Q: How can a small protein grip a site where hydrophobic side chains lie among charged residues and exposed backbone? The target is a PAS domain-containing protein from Thalassospira, possibly just one domain of it.

Its sequence is: MLLPSTVQEKEIPQDTLDETAPAKAHDLLAFWHKHASKRQLPTRGDFRPGNLGPWIEDISIYEYVPEKDDFQIRLEGENIVALTGEDWRGAFACEVDSHFSTSLHAAMTMVRMTGEPQLHHLQVFQKDWQSAIRLLLPVLLQKPGKEDVLQVFLAIFPIDE

The starting 63-residue minibinder is: MLRFRSGLSIEELAAQSSEEDREFIRAMLRRAEARGDSGSAFRQAYISFLSRLLSPPNARARR

The predicted pose of the binder on its target:
Amino acid sequence: MLLPSTVQEKEIPQDTLDETAPAKAHDLLAFWHKHASKRQLPTRGDFRPGNLGPWIEDISIYEYVPEKDDFQIRLEGENIVALTGEDWRGAFACEVDSHFSTSLHAAMTMVRMTGEPQLHHLQVFQKDWQSAIRLLLPVLLQKPGKEDVLQVFLAIFPIDE
Amino acid sequence: MLRFRSGLSIEELAAQSSEEDREFIRAMLRRAEARGDSGSAFRQAYISFLSRLLSPPNARARR
């Protein structure tokens, strides 16, 4: 009796971060905006490991694969893997959704279509009721002579920290 | 114990890694190793996994 009406409540969209969001979430979103412009996404040059020191363990990188109309996990930070005890590298957002009954693919599609971050308050069902903030941040991978590739940086920050 | 959920082998995952992926993997590995004494069996499994991703996939072929 837990699934039909509560699935939508697991991922509550937000227009802005509120005061319950951890400082790391506010800081990472501000970092994204610092590198964005009205007509340009931040690039992987802006989002290199050396620039992401405060957050590198808290992120996963997804890459849009046009042939599948889906997003493949390229990397997962230690804290992301620790949330589930599982490393999903190489899997697609739809596979994550099937396993966890979530809407990550839809949220990442919104990121791709709008070019804007998507923010969610997550409900986590591990042992006790637990909350987190999820950021989905569009970033562009550019290589000379090749089409730009959309990546989505996912970050999850537990609130009760 | 760390579980790996993709249908790909470590060799397949390593072969699919771009230089951009490996840059992050190296940074993540260095940071995890720096905290290793405070880590659990989980962290050691994570370190081992990242190390295997950076190993040449054709090490046997290069002998």

A: It has to cover nonpolar surface while finding partners for the polar groups it buries. Every structure and effect described here is computed rather than measured. Each design mutates the best binder so far, called the parent, and is compared with it.

Q: Binder R35 forms salt bridges with target E57 and E78, while Y46 lies against target G77, E78 and V81 and hydrogen-bonds to the backbone there. After R35->L + Y46->E, how well does this binder bind?

A: Probably far less well, so the parent stays. The salt bridges and hydrogen bonds of both residues disappear, and E46 sits against target E78. Adding an acid to an acidic patch is likely unfavorable, though either mutation could be responsible.

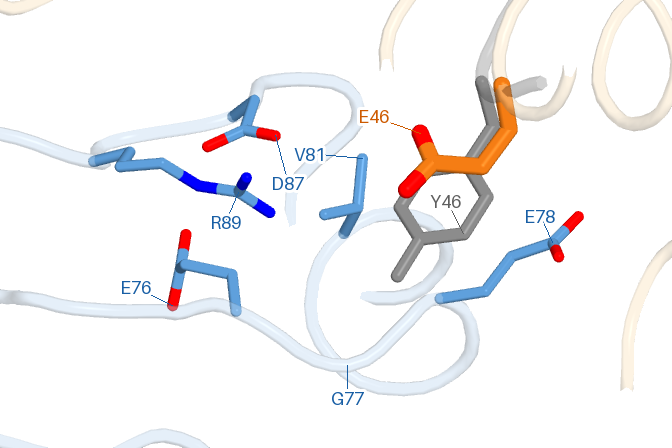
Y46->E is shown near target E76, G77, E78 and V81, with the old side chain gray, the new one orange and target residues blue. In every panel, a dashed line is a polar contact in that particular model; the discussion ignores those that don't recur across predictions.

Q: In the binder's opening loop, R3 and R5 bond backbone to backbone with target D87, and R5 also contacts target E86 and W88. What would you anticipate from R3->N + R5->Y?

A: Essentially no predicted change, and neither is kept. N3 only grazes the target, while Y5 retains the backbone bond. The arginine side chains seem dispensable.

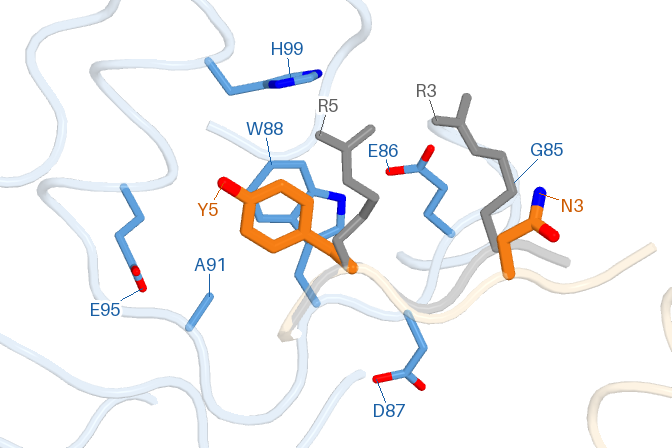
R3->N + R5->Y is shown near target G85, E86, D87 and W88.

Q: On binder helix 2, E23 pairs with target R48, and F24 nestles among target P49, L52, I56, I61, L75 and F153. True or false: E23->A + F24->H would favor binding.

A: False; it is predicted to disfavor binding greatly. No reliable bound arrangement emerges. Histidine may be too polar for this hydrophobic pocket, and alanine cannot form the salt bridge.

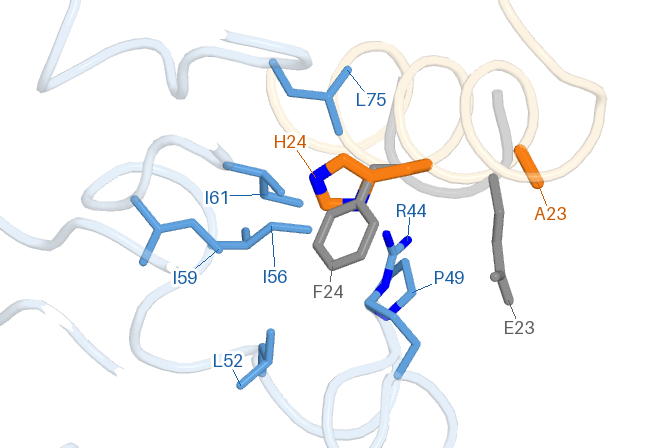
E23->A + F24->H is overlaid on the parent's pose near target P49, I56 and L75.

Q: Binder A27 touches target P49, and A32 just brushes target E78. Is A27->L + A32->H worse at binding than the parent?

A: Yes, it is predicted to be worse. L27 reaches target I56 and H32 finds no steady partner, while binder F24 and M28 lose contacts. Leucine may crowd the helix out of position.

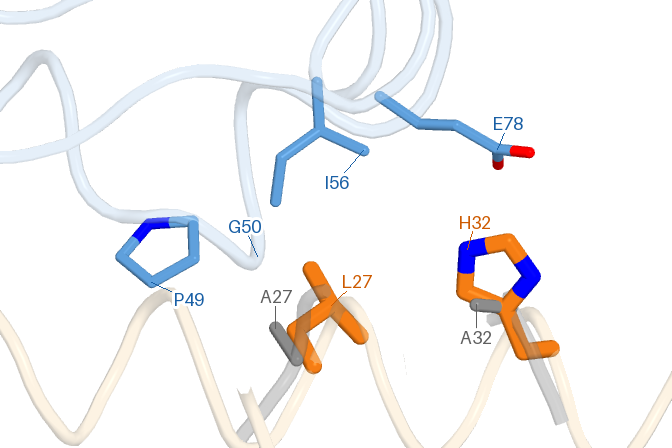
A27->L + A32->H is shown near target P49, I56 and E78.

Q: Binder L13, in helix 1, rests on target R89, and F24 fills the pocket. Classify the effect of L13->Q + F24->I on binding.

A: Decreased, in the prediction. I24 touches only target P49 and L75, suggesting that it underfills the pocket. Q13 bonds to target R89 through its backbone, but binder S6 loses its bond to that residue.

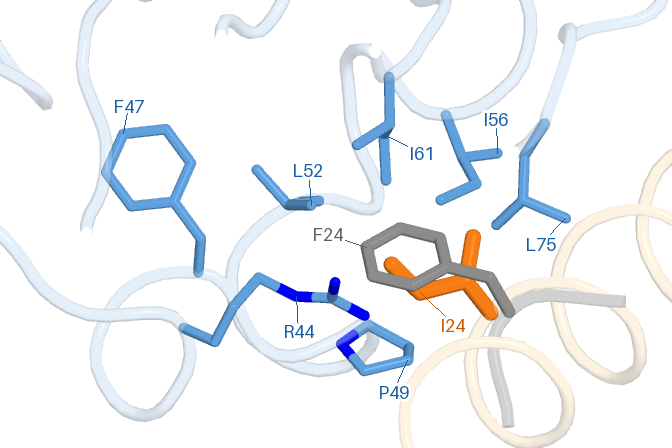
F24->I is shown near target P49, L52, I56, I61 and L75.

Q: Binder D21 forms a salt bridge with target R74, a turn from F24 in the pocket. In deciding what to keep, should we expect D21->Y + F24->Q to bind worse?

A: Yes, far worse is expected, with no dependable placement of the binder. Removing a charge pair while making the pocket residue polar plausibly costs too much.

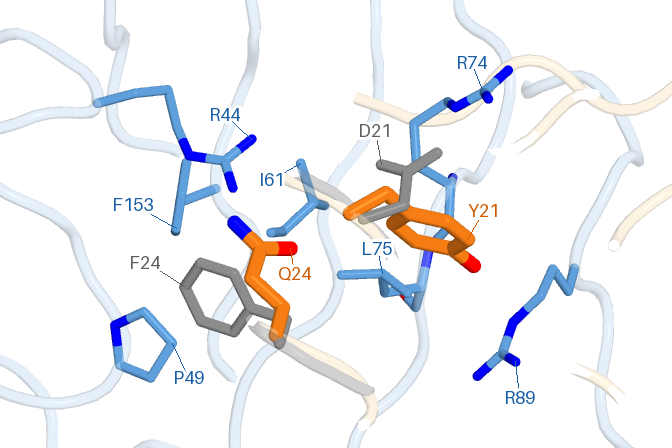
D21->Y + F24->Q is overlaid on the parent's pose near target R44, R74 and L75.

Q: Binder A27 meets target P49, and L53 in helix 3 meets target R89. How well does the binder bind after A27->L + L53->W?

A: Probably less well. W53 keeps that contact and L27 again adds target I56, but binder F24 shifts its contacts and D21 approaches the like-charged target E63. Two declines involving L27 suggest limited room, although neither isolates it.

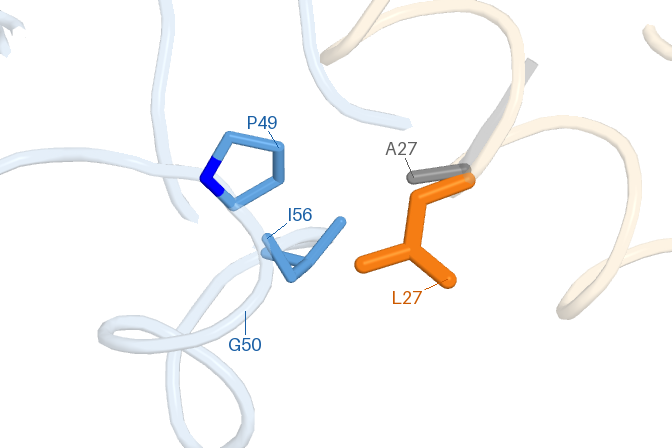
A27->L is shown near target P49, G50 and I56.

Q: Binder R35 pairs with target E57 and E78, and F42 covers target E78, V81 and A82. What outcome would you anticipate for R35->K + F42->M?

A: Essentially no change in predicted binding, so the parent stays. K35 keeps both salt bridges, and M42 touches target G85 instead. Either positive side chain appears adequate at 35.

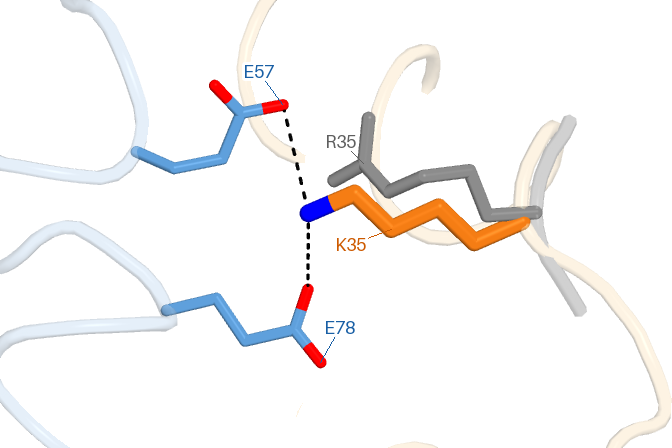
R35->K is shown near target E57 and E78.

Q: Binder E20 pairs with target K143, and M28 lies across target I56, L75, E76 and G77. True or false: E20->Q + M28->I would favor binding.

A: False; modelled binding weakens. Q20 keeps a backbone bond to target R44 but loses the salt bridge, and I28 reaches only target I56 and L75. Lost charge, shorter reach or both could explain it.

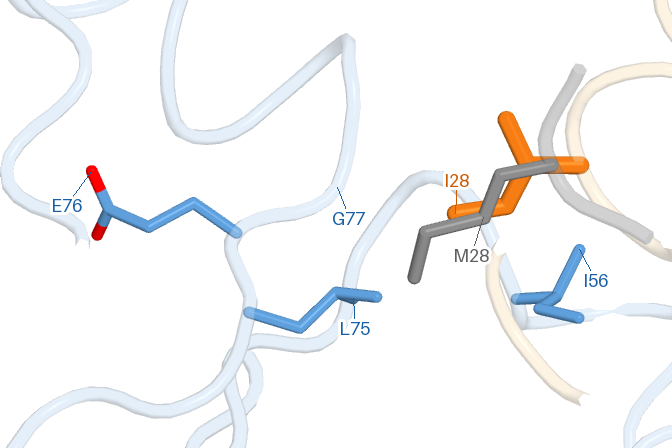
M28->I is shown near target I56, L75, E76 and G77.

Q: Binder L2 touches target E86, and L13 touches target R89. Is L2->Y + L13->K worse than the parent?

A: Yes, its computed binding is worse, even though Y2 hydrogen-bonds to target D87. K13 puts a positive charge by target R89, and binder S6 again loses its bond there, which may outweigh the gain.

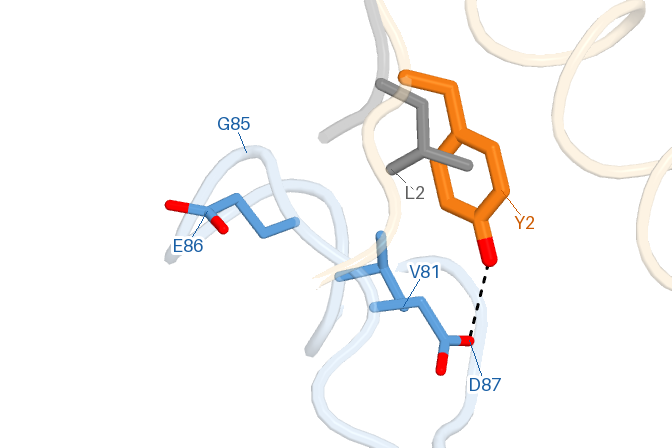
L2->Y is shown near target V81, E86 and D87.

Q: Binder F42 sits on target E78, V81 and A82, while A59 in helix 4 has no steady contact. How would you classify F42->M + A59->E?

A: Predicted binding is unchanged, and neither is kept. M42 touches target A82 and G85, and E59 finds no lasting partner. Position 42 apparently does not require a ring.

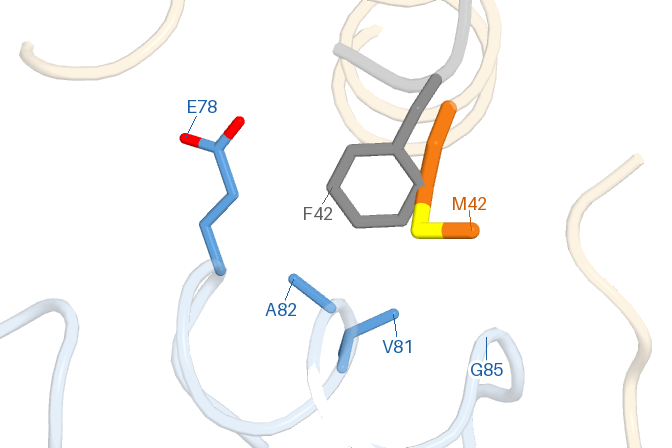
F42->M is shown near target E78, V81, A82 and G85.

Q: Binder Q16 bonds through its backbone to target R74, and M28 spans target I56 and L75 to G77. Should Q16->L + M28->Q bind worse than the parent?

A: No, it is predicted to bind better, and it becomes the parent. L16 keeps the bond and adds packing against target Q72 and R74, while Q28 hydrogen-bonds to the backbone of target E76. Leucine may usefully cover the nonpolar stems of those long side chains, but either mutation could supply the gain.

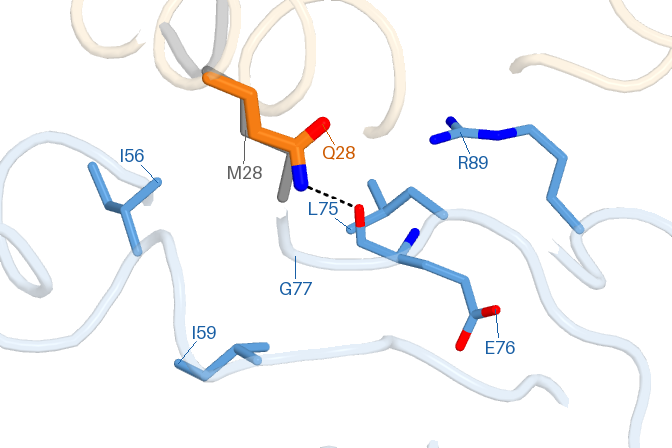
M28->Q is shown near target I56, L75, E76 and G77.

Q: Binder L8 now touches target G90, and F24 still occupies the pocket. After L8->F + F24->S, how well does this binder bind?

A: Probably far less well, and its position on the target is uncertain. Small, polar serine would likely leave the pocket empty, though F8 may contribute.

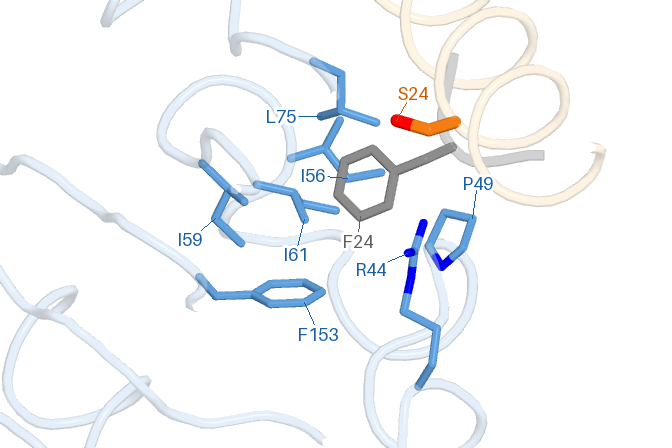
F24->S is overlaid on the parent's pose near target P49, I56, I59 and L75.

Q: Binder L2 leans on target E86, and R35 pairs with target E57. What would you anticipate from L2->V + R35->F?

A: A large predicted decline, with no trustworthy structure to explain it. One possibility is that the acidic patch needs the positive charge, which lysine retains but leucine and phenylalanine lack.

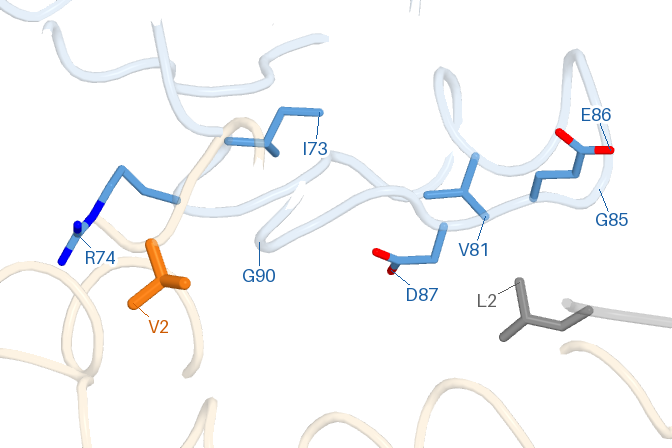
L2->V is overlaid on the parent's pose near target V81, E86 and D87.

Q: Binder E20 contacts target R44, L141 and K143, while A32 skims target E78. True or false: E20->L + A32->K would favor binding.

A: False; binding is expected to weaken. K32 gains salt bridges with target E57 and E78, but L20 loses target L141 and K143. Both designs that replace E20 decline, suggesting that its charge matters.

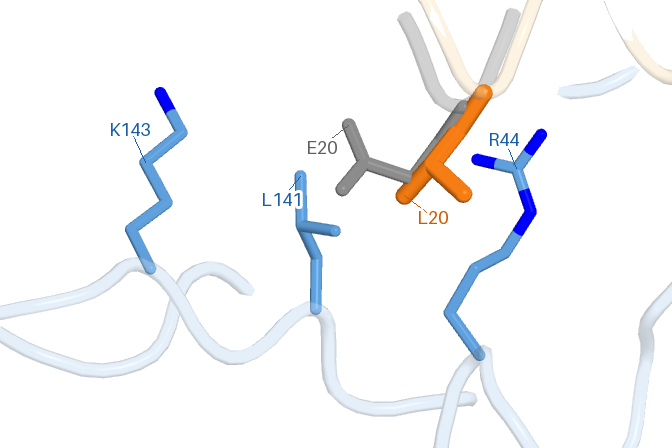
E20->L is shown near target R44, L141 and K143.

Q: Binder R3 now pairs with target E86, while R31 pairs with target E57 and bonds to the backbone of target G53. Is R3->E + R31->Y worse than the parent?

A: No, it is predicted to be equivalent, and the parent stays. E3 keeps its backbone bonds despite the nearby negative charge. Y31 loses the polar links but still covers target G53, I56 and E57, which may be enough.

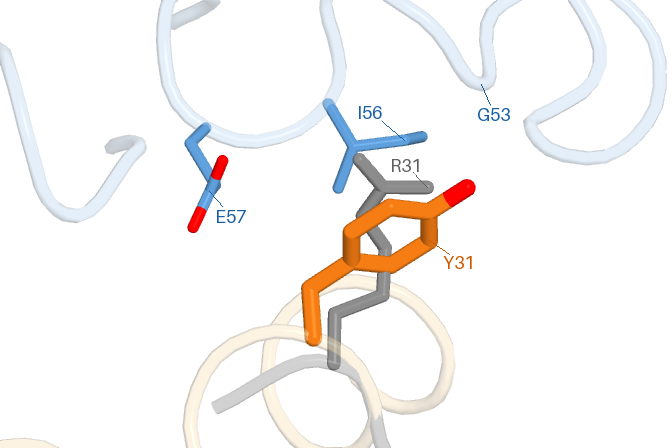
R31->Y is shown near target G53, I56 and E57.

Q: Binder F4 rests on target D87, and R5 lies against target W88 and pairs with target E86. Classify the effect of F4->N + R5->M on binding.

A: Increased, by prediction, and both mutations are carried forward. N4 hydrogen-bonds to target D87 and the backbone of target R89. M5 keeps the packing and backbone bond without the salt bridge. Asparagine may suit this polar loop better, although the two effects are not separated. Binder Q28 loses its hydrogen bond, so that bond seems inessential.

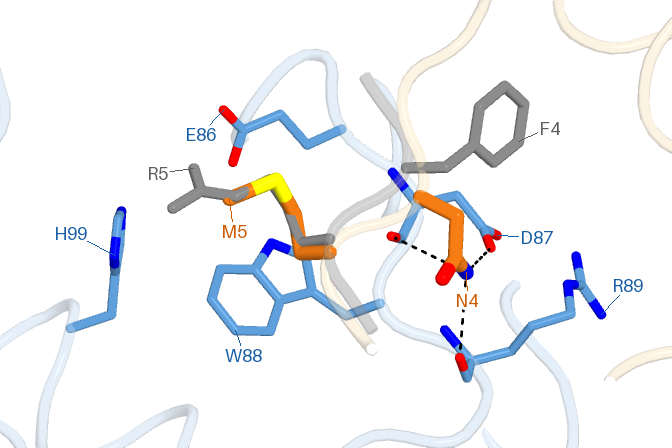
F4->N + R5->M is shown near target E86, D87, W88 and R89.

Q: Binder L2 now touches target V81, E86 and D87, and R43 in helix 3 pairs with target E78. Should L2->Y + R43->D bind worse?

A: Yes, much worse is predicted, and no convincing complex forms. Aspartate may repel target E78, but Y2 also appears in an earlier decline and could share the blame.

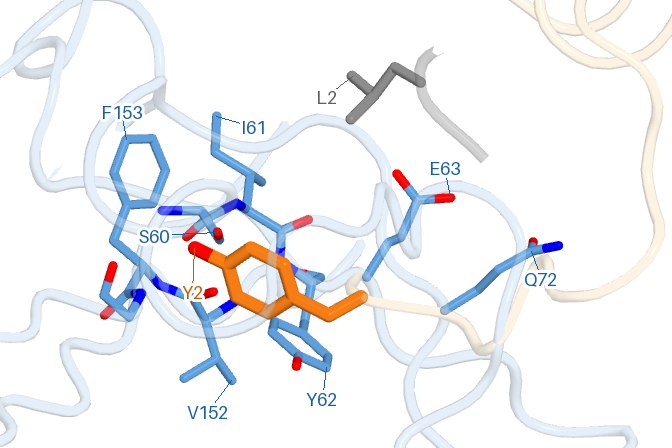
L2->Y is overlaid on the parent's pose, with target I61, Y62, E63 and F153 drawn.

Q: Binder F49 lies on target D87 and R89, while S55, in a loop, has no steady partner. How well does the binder bind after F49->I + S55->A?

A: Probably about as well as before, so neither is kept. I49 touches only target D87, and A55 remains unengaged. The ring's extra reach seems to add little.

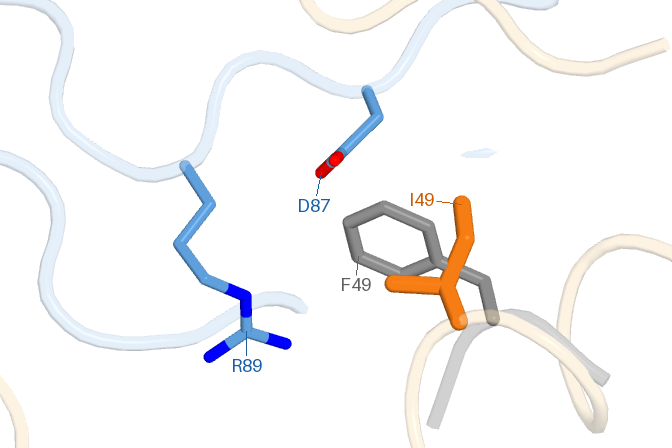
F49->I is shown near target D87 and R89.

Q: Which design is best overall?

A: The one carrying F4->N + R5->M + Q16->L + M28->Q, which has a confidently modelled interface and is predicted to bind better than the start.

Its sequence is: MLRNMSGLSIEELAALSSEEDREFIRAQLRRAEARGDSGSAFRQAYISFLSRLLSPPNARARR

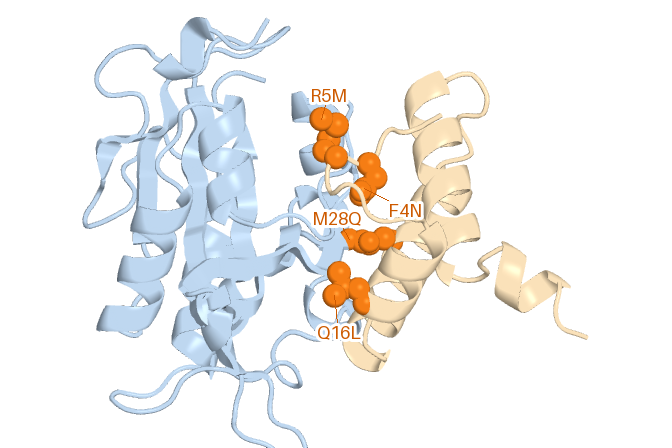
The final complex is shown with the target pale blue, the binder pale orange and the side chains that differ from the start as orange spheres.

Q: What does this target want from a binder?

A: The predictions favor a large hydrophobic ring, binder F24, in the pocket lined by target P49, L52, I56, I59, I61 and L75. Around it they favor complementary charges: binder E20 and D21 facing target K143, R44 and R74, and positive residues at binder 35 and 43 near target E57 and E78. Binder Y46 supplies both packing and hydrogen bonds to the target's backbone.

Along the target loop from E86 to R89, they favor backbone pairing, with hydrogen-bonding N4 and nonpolar M5 on the binder. They also favor binder L16 together with Q28, and keeping the leucines at 2 and 13. Binder positions 3, 31, 42 and 49 tolerate the substitutions tried.

They argue against small or polar residues at binder 24, bulk at 27, removing the charge at 20 or 35, and acids at 43 or 46. Because the mutations all come in pairs, each preference at a single position remains an inference.